Biochemist: The target is a pentatricopeptide protein from Rosa chinensis: MLQSCLKDYSNISCTLVANDCGMTVSIVRSIGDSDIVGKAWDLLRLMSASKVPVLLAEMILKGTLQCVFIKTGYDGGLCSKIGIEMRQFYQVLLPRLECILKNAASRAGCKLLFKDETIIVLGKDPAVLNLFEMSARKWLEEHKDDKDDYESRKD

The starting minibinder has 87 residues: MRRREREERTFTFPRASDPDSFIKLAVFFAFLVRNSSSSSSSSSERVEAVRSFQRELLRRFRRAGGSEEEVAYLRRRLASILRIVAR

Here is the predicted structure of the unmutated complex.
Amino acid sequence: MLQSCLKDYSNISCTLVANDCGMTVSIVRSIGDSDIVGKAWDLLRLMSASKVPVLLAEMILKGTLQCVFIKTGYDGGLCSKIGIEMRQFYQVLLPRLECILKNAASRAGCKLLFKDETIIVLGKDPAVLNLFEMSARKWLEEHKDDKDDYESRKD
Amino acid sequence: MRRREREERTFTFPRASDPDSFIKLAVFFAFLVRNSSSSSSSSSERVEAVRSFQRELLRRFRRAGGSEEEVAYLRRRLASILRIVAR
Repeated sequence: MLQSCLKDYSNISCTLVANDCGMTVSIVRSIGDSDIVGKAWDLLRLMSASKVPVLLAEMILKGTLQCVFIKTGYDGGLCSKIGIEMRQFYQVLLPRLECILKNAASRAGCKLLFKDETIIVLGKDPAVLNLFEMSARKWLEEHKDDKDDYESRKD
Repeated sequence: MRRREREERTFTFPRASDPDSFIKLAVFFAFLVRNSSSSSSSSSERVEAVRSFQRELLRRFRRAGGSEEEVAYLRRRLASILRIVAR
């Protein structure tokens, strides 16, 4: 196991530990920094999923491909921000939302990826990408009390 | 009461000797440097930070058993990343 501190930059300390099973990166910051560290972590998770080829990662760095991260789940995401009950969100609403956003992305020429309660939208136009988060929030607010079809039939 | 202490986040790539994983880490650091909240950083300071990180990545990749063919591939991709940062 090899460990060393790679670089301190802008109050951020980055260290790397490499071993036979993988390569671990630790990032430590000293105060509540801007949203950039959260966005950088989301980018790392995207790139580590082996579904993102090196070419796409370089396009994101260049700015010729943009991405938006829509956190959906209970922990810091749309579920808790809107106040949706967890069972309702995960069992009823999230699958429908994902289908709707998939269809919208196809029409808009965008690609969607789903990982760790995050919807990642990739495309060329940041204005289009930002509409996905607004649309997701609006749809969830409008449908948060929708009933499961089988539950409504029992009544 | 608000806490002012340090935050730590840890992420593990699946293989230590895969050049593509090293390239993705280089992209991550370059992205962080480009989008740092420091508005006073010069382009030359950002380039040097990325270059320093890349030198360490290459050293680590060789120690992890990277072949010379893989090292050459990695060097080419790192140079491309550095050119993007330098723009």

Where do they meet?

Structural biologist: The binder's strand pairs with target residues Met23 to Arg29. Its first helix covers a hydrophobic surface including target Leu44, Met47 and Leu61, its second lies by target Ser4 and Leu6, and its third by target Glu58. All structures and binding effects here are computed, not measured.

Biochemist: Do the binder substitutions Arg6 to Lys and Ala30 to Met hurt or help?

Structural biologist: They hurt predicted binding badly. Strand residue Arg6 originally rests on target Val28, and first-helix Ala30 on target Leu61. The mutant has no reliable placement, leaving the cause unclear. The starting design remains our baseline.

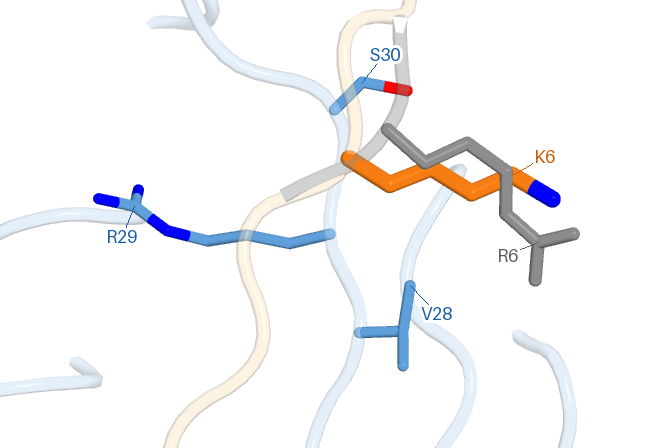
Binder Arg6 to Lys beside target Val28, Arg29 and Ser30, with the old side chain gray, the new orange and target residues blue. These views use one predicted model apiece and draw its polar contacts as dashes; only those that persist from model to model count as bonds in the text.

Biochemist: What consequence do Glu5 to Arg, Phe53 to Tyr and Leu57 to Glu have?

Structural biologist: Essentially none for predicted binding, so the baseline stays. The binder shifts, and loop residue Arg5 gains a backbone hydrogen bond to target Arg29 but brings like charges together. In the second helix, Tyr53 loses packing against target Leu6 and Cys14, while Glu57 hydrogen-bonds to target Ser4. Gains and losses may cancel.

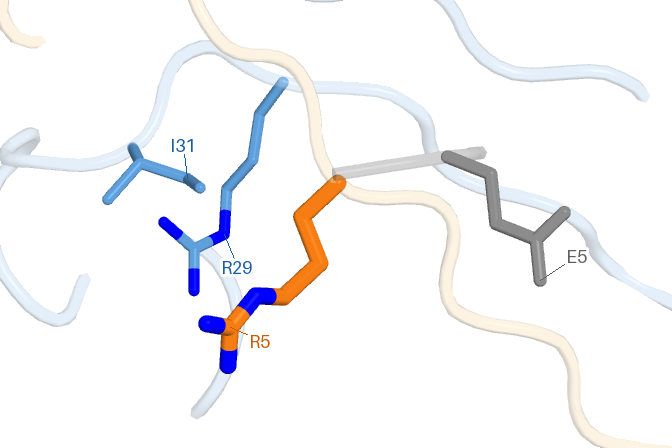
Binder Glu5 to Arg near target Arg29 and Ile31, with the old binder overlaid on the new pose.

Biochemist: How do Ala16 to Lys and Lys24 to Glu look?

Structural biologist: Very poor; modelled binding collapses, with no dependable pose. Loop residue Ala16 only grazes the target, but first-helix Lys24 donates hydrogen bonds to the backbone of target Met47 and Val52. Glutamate cannot, which may contribute.

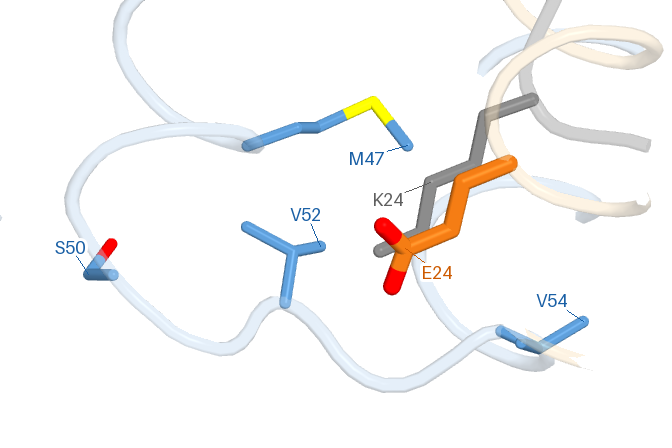
Binder Lys24 to Glu beside target Met47 and Val52.

Biochemist: Are Phe11 to Asp and Ile81 to Thr tolerated?

Structural biologist: No, predicted affinity falls steeply and the placement becomes uncertain. Strand residue Phe11 lies against target Trp41, Leu44 and Arg45, and third-helix Ile81 against target Leu61. Smaller, polar replacements probably suit these greasy contacts poorly.

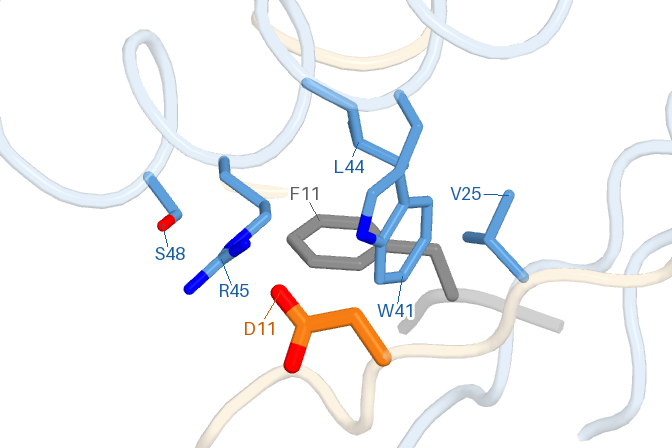
Binder Phe11 to Asp among target Trp41, Leu44 and Arg45.

Biochemist: With Phe11 to Leu, Arg34 to Gln and Arg60 to Tyr, would the binder hold more firmly?

Structural biologist: Yes, more firmly in the prediction. Leu11 preserves phenylalanine's packing and its backbone bond to target Val25. First-helix Gln34 gives up a hydrogen bond to target Leu61. Second-helix Tyr60 still leans on target Ser4 and Leu16, without arginine's hydrogen bond. Elsewhere, binder Phe28 reaches target Trp41, and binder Ser80 bonds to target Glu58. No single substitution can be credited; all three enter the baseline.

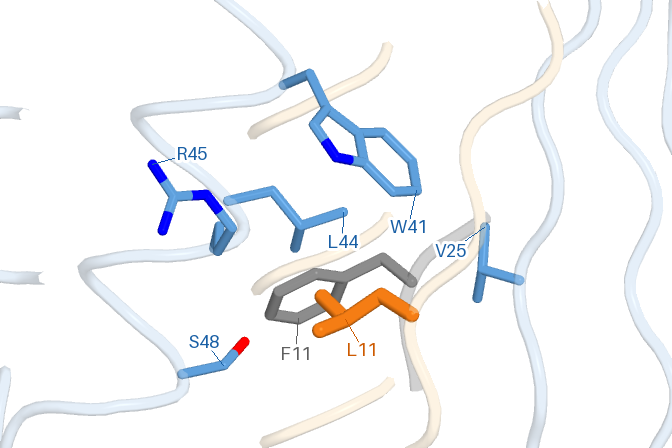
Binder Phe11 to Leu among target Val25, Trp41 and Leu44.

Biochemist: After Glu5 to Leu, Leu11 to Ile and Arg87 to Gln, does binding go down?

Structural biologist: Yes, it is predicted to drop. Leu5 trades packing on target Ile31 for a backbone bond, and Ile11 keeps leucine's partners. The binder's terminal Arg87 touches target Lys62 and hydrogen-bonds to its backbone; glutamine does neither, a plausible cost.

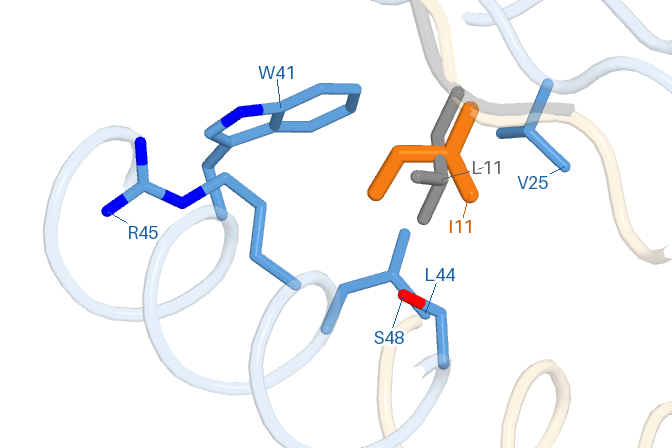
Binder Leu11 to Ile beside target Trp41 and Leu44.

Biochemist: Do Ile23 to Tyr, Ala30 to Met and Ser52 to Asp help or hurt?

Structural biologist: They hurt computed binding greatly. First-helix Tyr23 adds a hydrogen bond to target Glu58, Met30 still meets target Leu61, and second-helix Asp52 forms a salt bridge with target Lys7. Those contacts don't explain the loss, though binder Phe28 and Ser80 lose their recent gains. Both Met30 mutants fare badly, so crowding is possible but unproven.

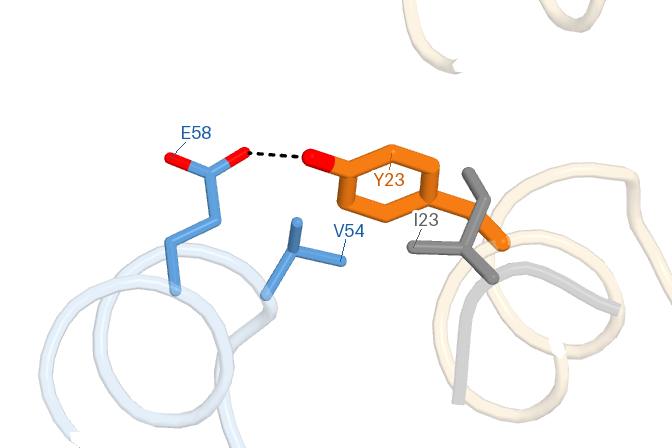
Binder Ile23 to Tyr near target Val54 and Glu58.

Biochemist: What follows from Phe13 to Gln, Arg63 to Ile and Ser80 to Asn?

Structural biologist: Predicted binding becomes much weaker, with no trustworthy arrangement. In the baseline, strand residue Phe13 covers target Met23 and Val25, second-helix Arg63 touches target Leu2, and third-helix Ser80 bonds to target Glu58. Polar glutamine probably replaces the ring's packing poorly.

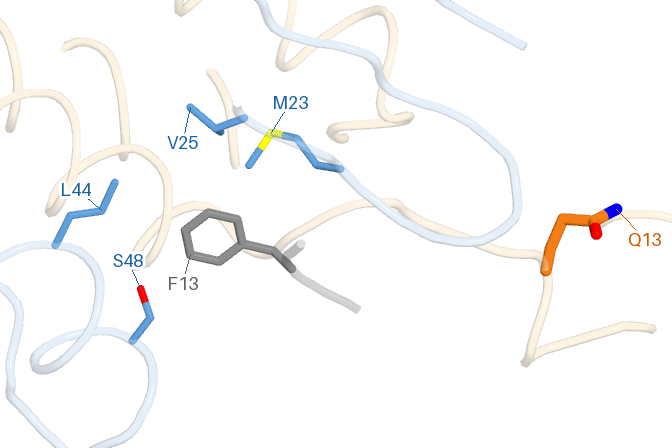
Binder Phe13 to Gln near target Met23 and Val25, overlaid on the baseline pose.

Biochemist: How do Arg59 to Asn, Ser80 to Asp and Arg87 to Glu look?

Structural biologist: Poor; modelled binding deteriorates. These positions lose their hydrogen bonds to target Ser4, Glu58 and Lys62, respectively. Second-helix Asn59 may be too short, Asp80 may repel target Glu58, and the Glu87 side chain cannot donate to a backbone carbonyl.

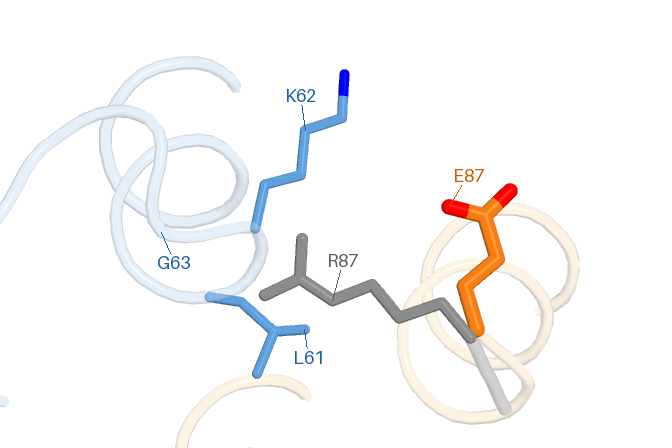
Binder Arg87 to Glu beside target Leu61, Lys62 and Gly63.

Biochemist: Is affinity preserved with Phe28 to Arg and Tyr60 to His?

Structural biologist: No, a large loss is predicted, and the mutant cannot be placed reliably. First-helix Phe28 nestles among target Ile27, Ala40, Trp41 and Leu44, where arginine would probably bury a charge. Histidine may also cover target Ser4 and Leu16 less well than tyrosine.

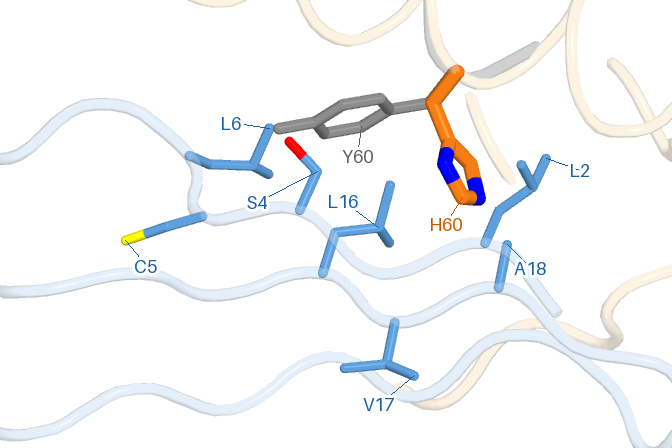
Binder Tyr60 to His near target Ser4 and Leu16, overlaid on the baseline pose.

Biochemist: Would Lys24 to Arg and Phe31 to Leu give a firmer hold?

Structural biologist: Yes, a firmer hold is expected. Arg24 still lies on target Met47 and now bonds to the backbone of target Lys51 and Val52, plausibly because its guanidinium offers several donors. Along the same helix, Leu31 meets target Leu61, replacing phenylalanine's contacts with target Ile36, Ala40, Leu43 and Ile60. Either substitution could be responsible, and both join the baseline.

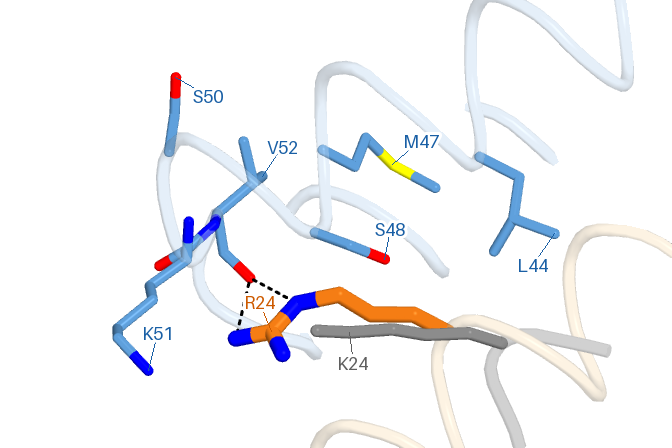
Binder Lys24 to Arg beside target Met47, Lys51 and Val52.

Biochemist: Does binding fall after Glu7 to Asp and Arg77 to Ser?

Structural biologist: Yes, predicted binding falls sharply. On the strand, Asp7 keeps the backbone bond to target Arg29 but loses the salt bridge. In the third helix, Ser77 loses the bridge to target Glu58, which binder Ser80 and Ile81 also release. Reach may matter alongside charge.

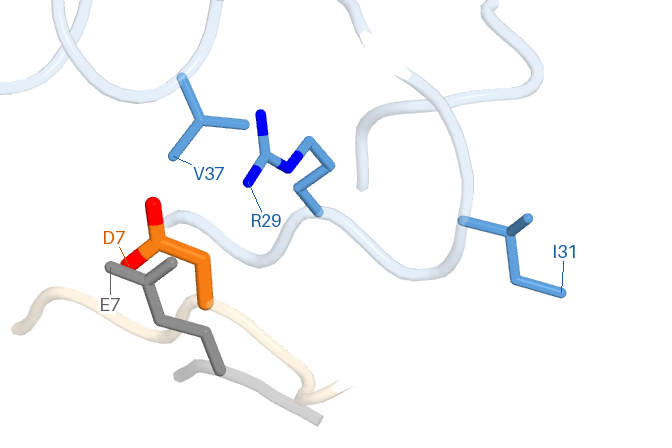
Binder Glu7 to Asp near target Arg29 and Ile31.

Biochemist: Say whether Glu8 to Leu, Leu11 to Trp and Leu31 to Asp hurt or help.

Structural biologist: They hurt severely in the prediction, leaving no convincing pose. Strand residue Glu8 normally touches target Val28. Tryptophan may be too bulky where Leu11 fits against target Trp41 and Leu44, and Asp31 would put charge beside target Leu61.

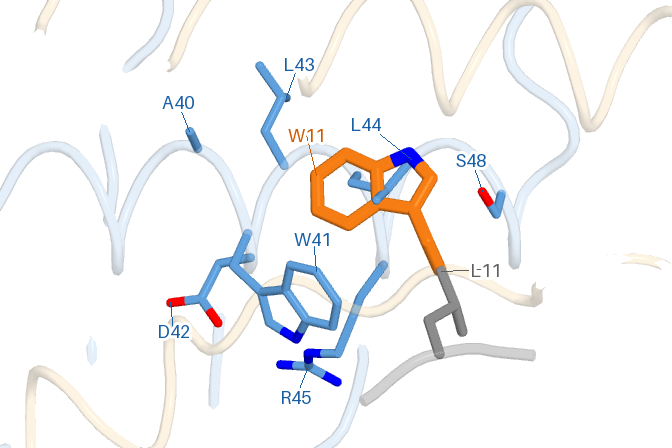
Binder Leu11 to Trp near target Trp41 and Leu44, overlaid on the baseline pose.

Biochemist: What effect do Phe13 to Trp, Leu31 to Lys and Ser41 to Pro have?

Structural biologist: Computed binding becomes far weaker. Trp13 loses the backbone bond to target Met23, Lys31 leaves target Leu61 for a salt bridge with target Glu58, and loop residue Pro41 stays against target Tyr9. The binder shifts and loses backbone bonds to target Arg29 and Ile31, suggesting disrupted strand pairing.

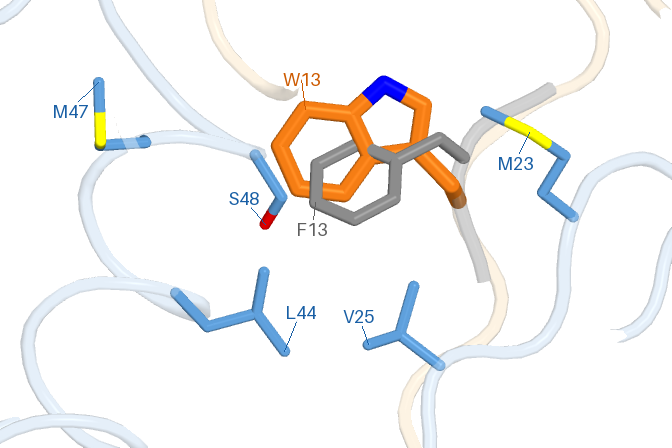
Binder Phe13 to Trp among target Met23, Leu44 and Met47.

Biochemist: How do Glu5 to Arg, Asn35 to Tyr and Tyr60 to Leu look?

Structural biologist: Very poor; predicted binding deteriorates greatly. Arg5 loses hold of target Ile31, first-helix Tyr35 exchanges target Ile36 for Glu58 and Lys62, and Leu60 meets target Gln3 and Leu16, whereas this baseline's tyrosine covers target Ala18 and Met23. Contacts with target Val52 and Val54 also disappear, so the first helix may be unseated.

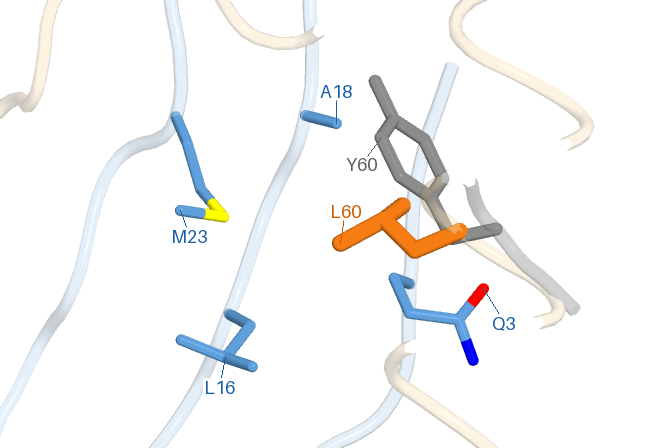
Binder Tyr60 to Leu near target Gln3, Leu16, Ala18 and Met23, with the old binder overlaid on the new pose.

Biochemist: Which design is best overall?

Structural biologist: The one carrying Phe11 to Leu, Lys24 to Arg, Phe31 to Leu, Arg34 to Gln and Arg60 to Tyr. Its interface is confidently modelled, and its predicted binding is far better than at the start: MRRREREERTLTFPRASDPDSFIRLAVFFALLVQNSSSSSSSSSERVEAVRSFQRELLRYFRRAGGSEEEVAYLRRRLASILRIVAR

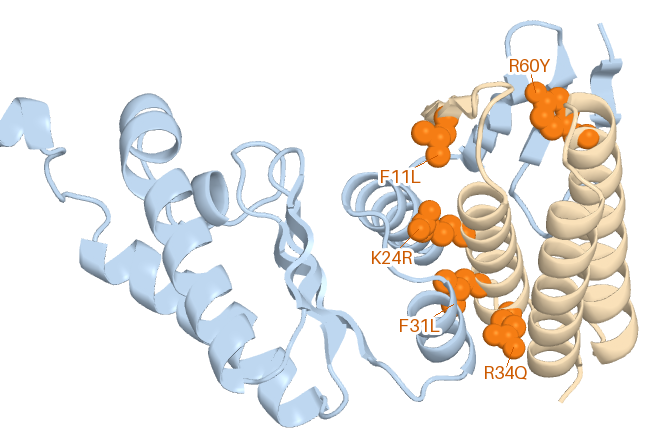
The final complex, with the target pale blue, the binder pale orange and substituted side chains as orange spheres.

Biochemist: What does this target want from a binder?

Structural biologist: The predictions favor a paired strand with hydrophobic Leu11 and Phe13, and a first helix offering aromatic Phe28, nonpolar Leu31 and perhaps a small residue at 30. Around these, they favor binder Tyr60 for packing, Arg24 and Arg87 as donors to the target backbone, Glu7 opposite target Arg29, and binder Arg77 and Ser80 opposite target Glu58. Because the substitutions come in groups, each preference is an inference. The predictions disfavor charged or polar residues at the hydrophobic positions, tryptophan at binder 11 or 13, shortened salt-bridge partners, and acids in place of hydrogen-bond donors.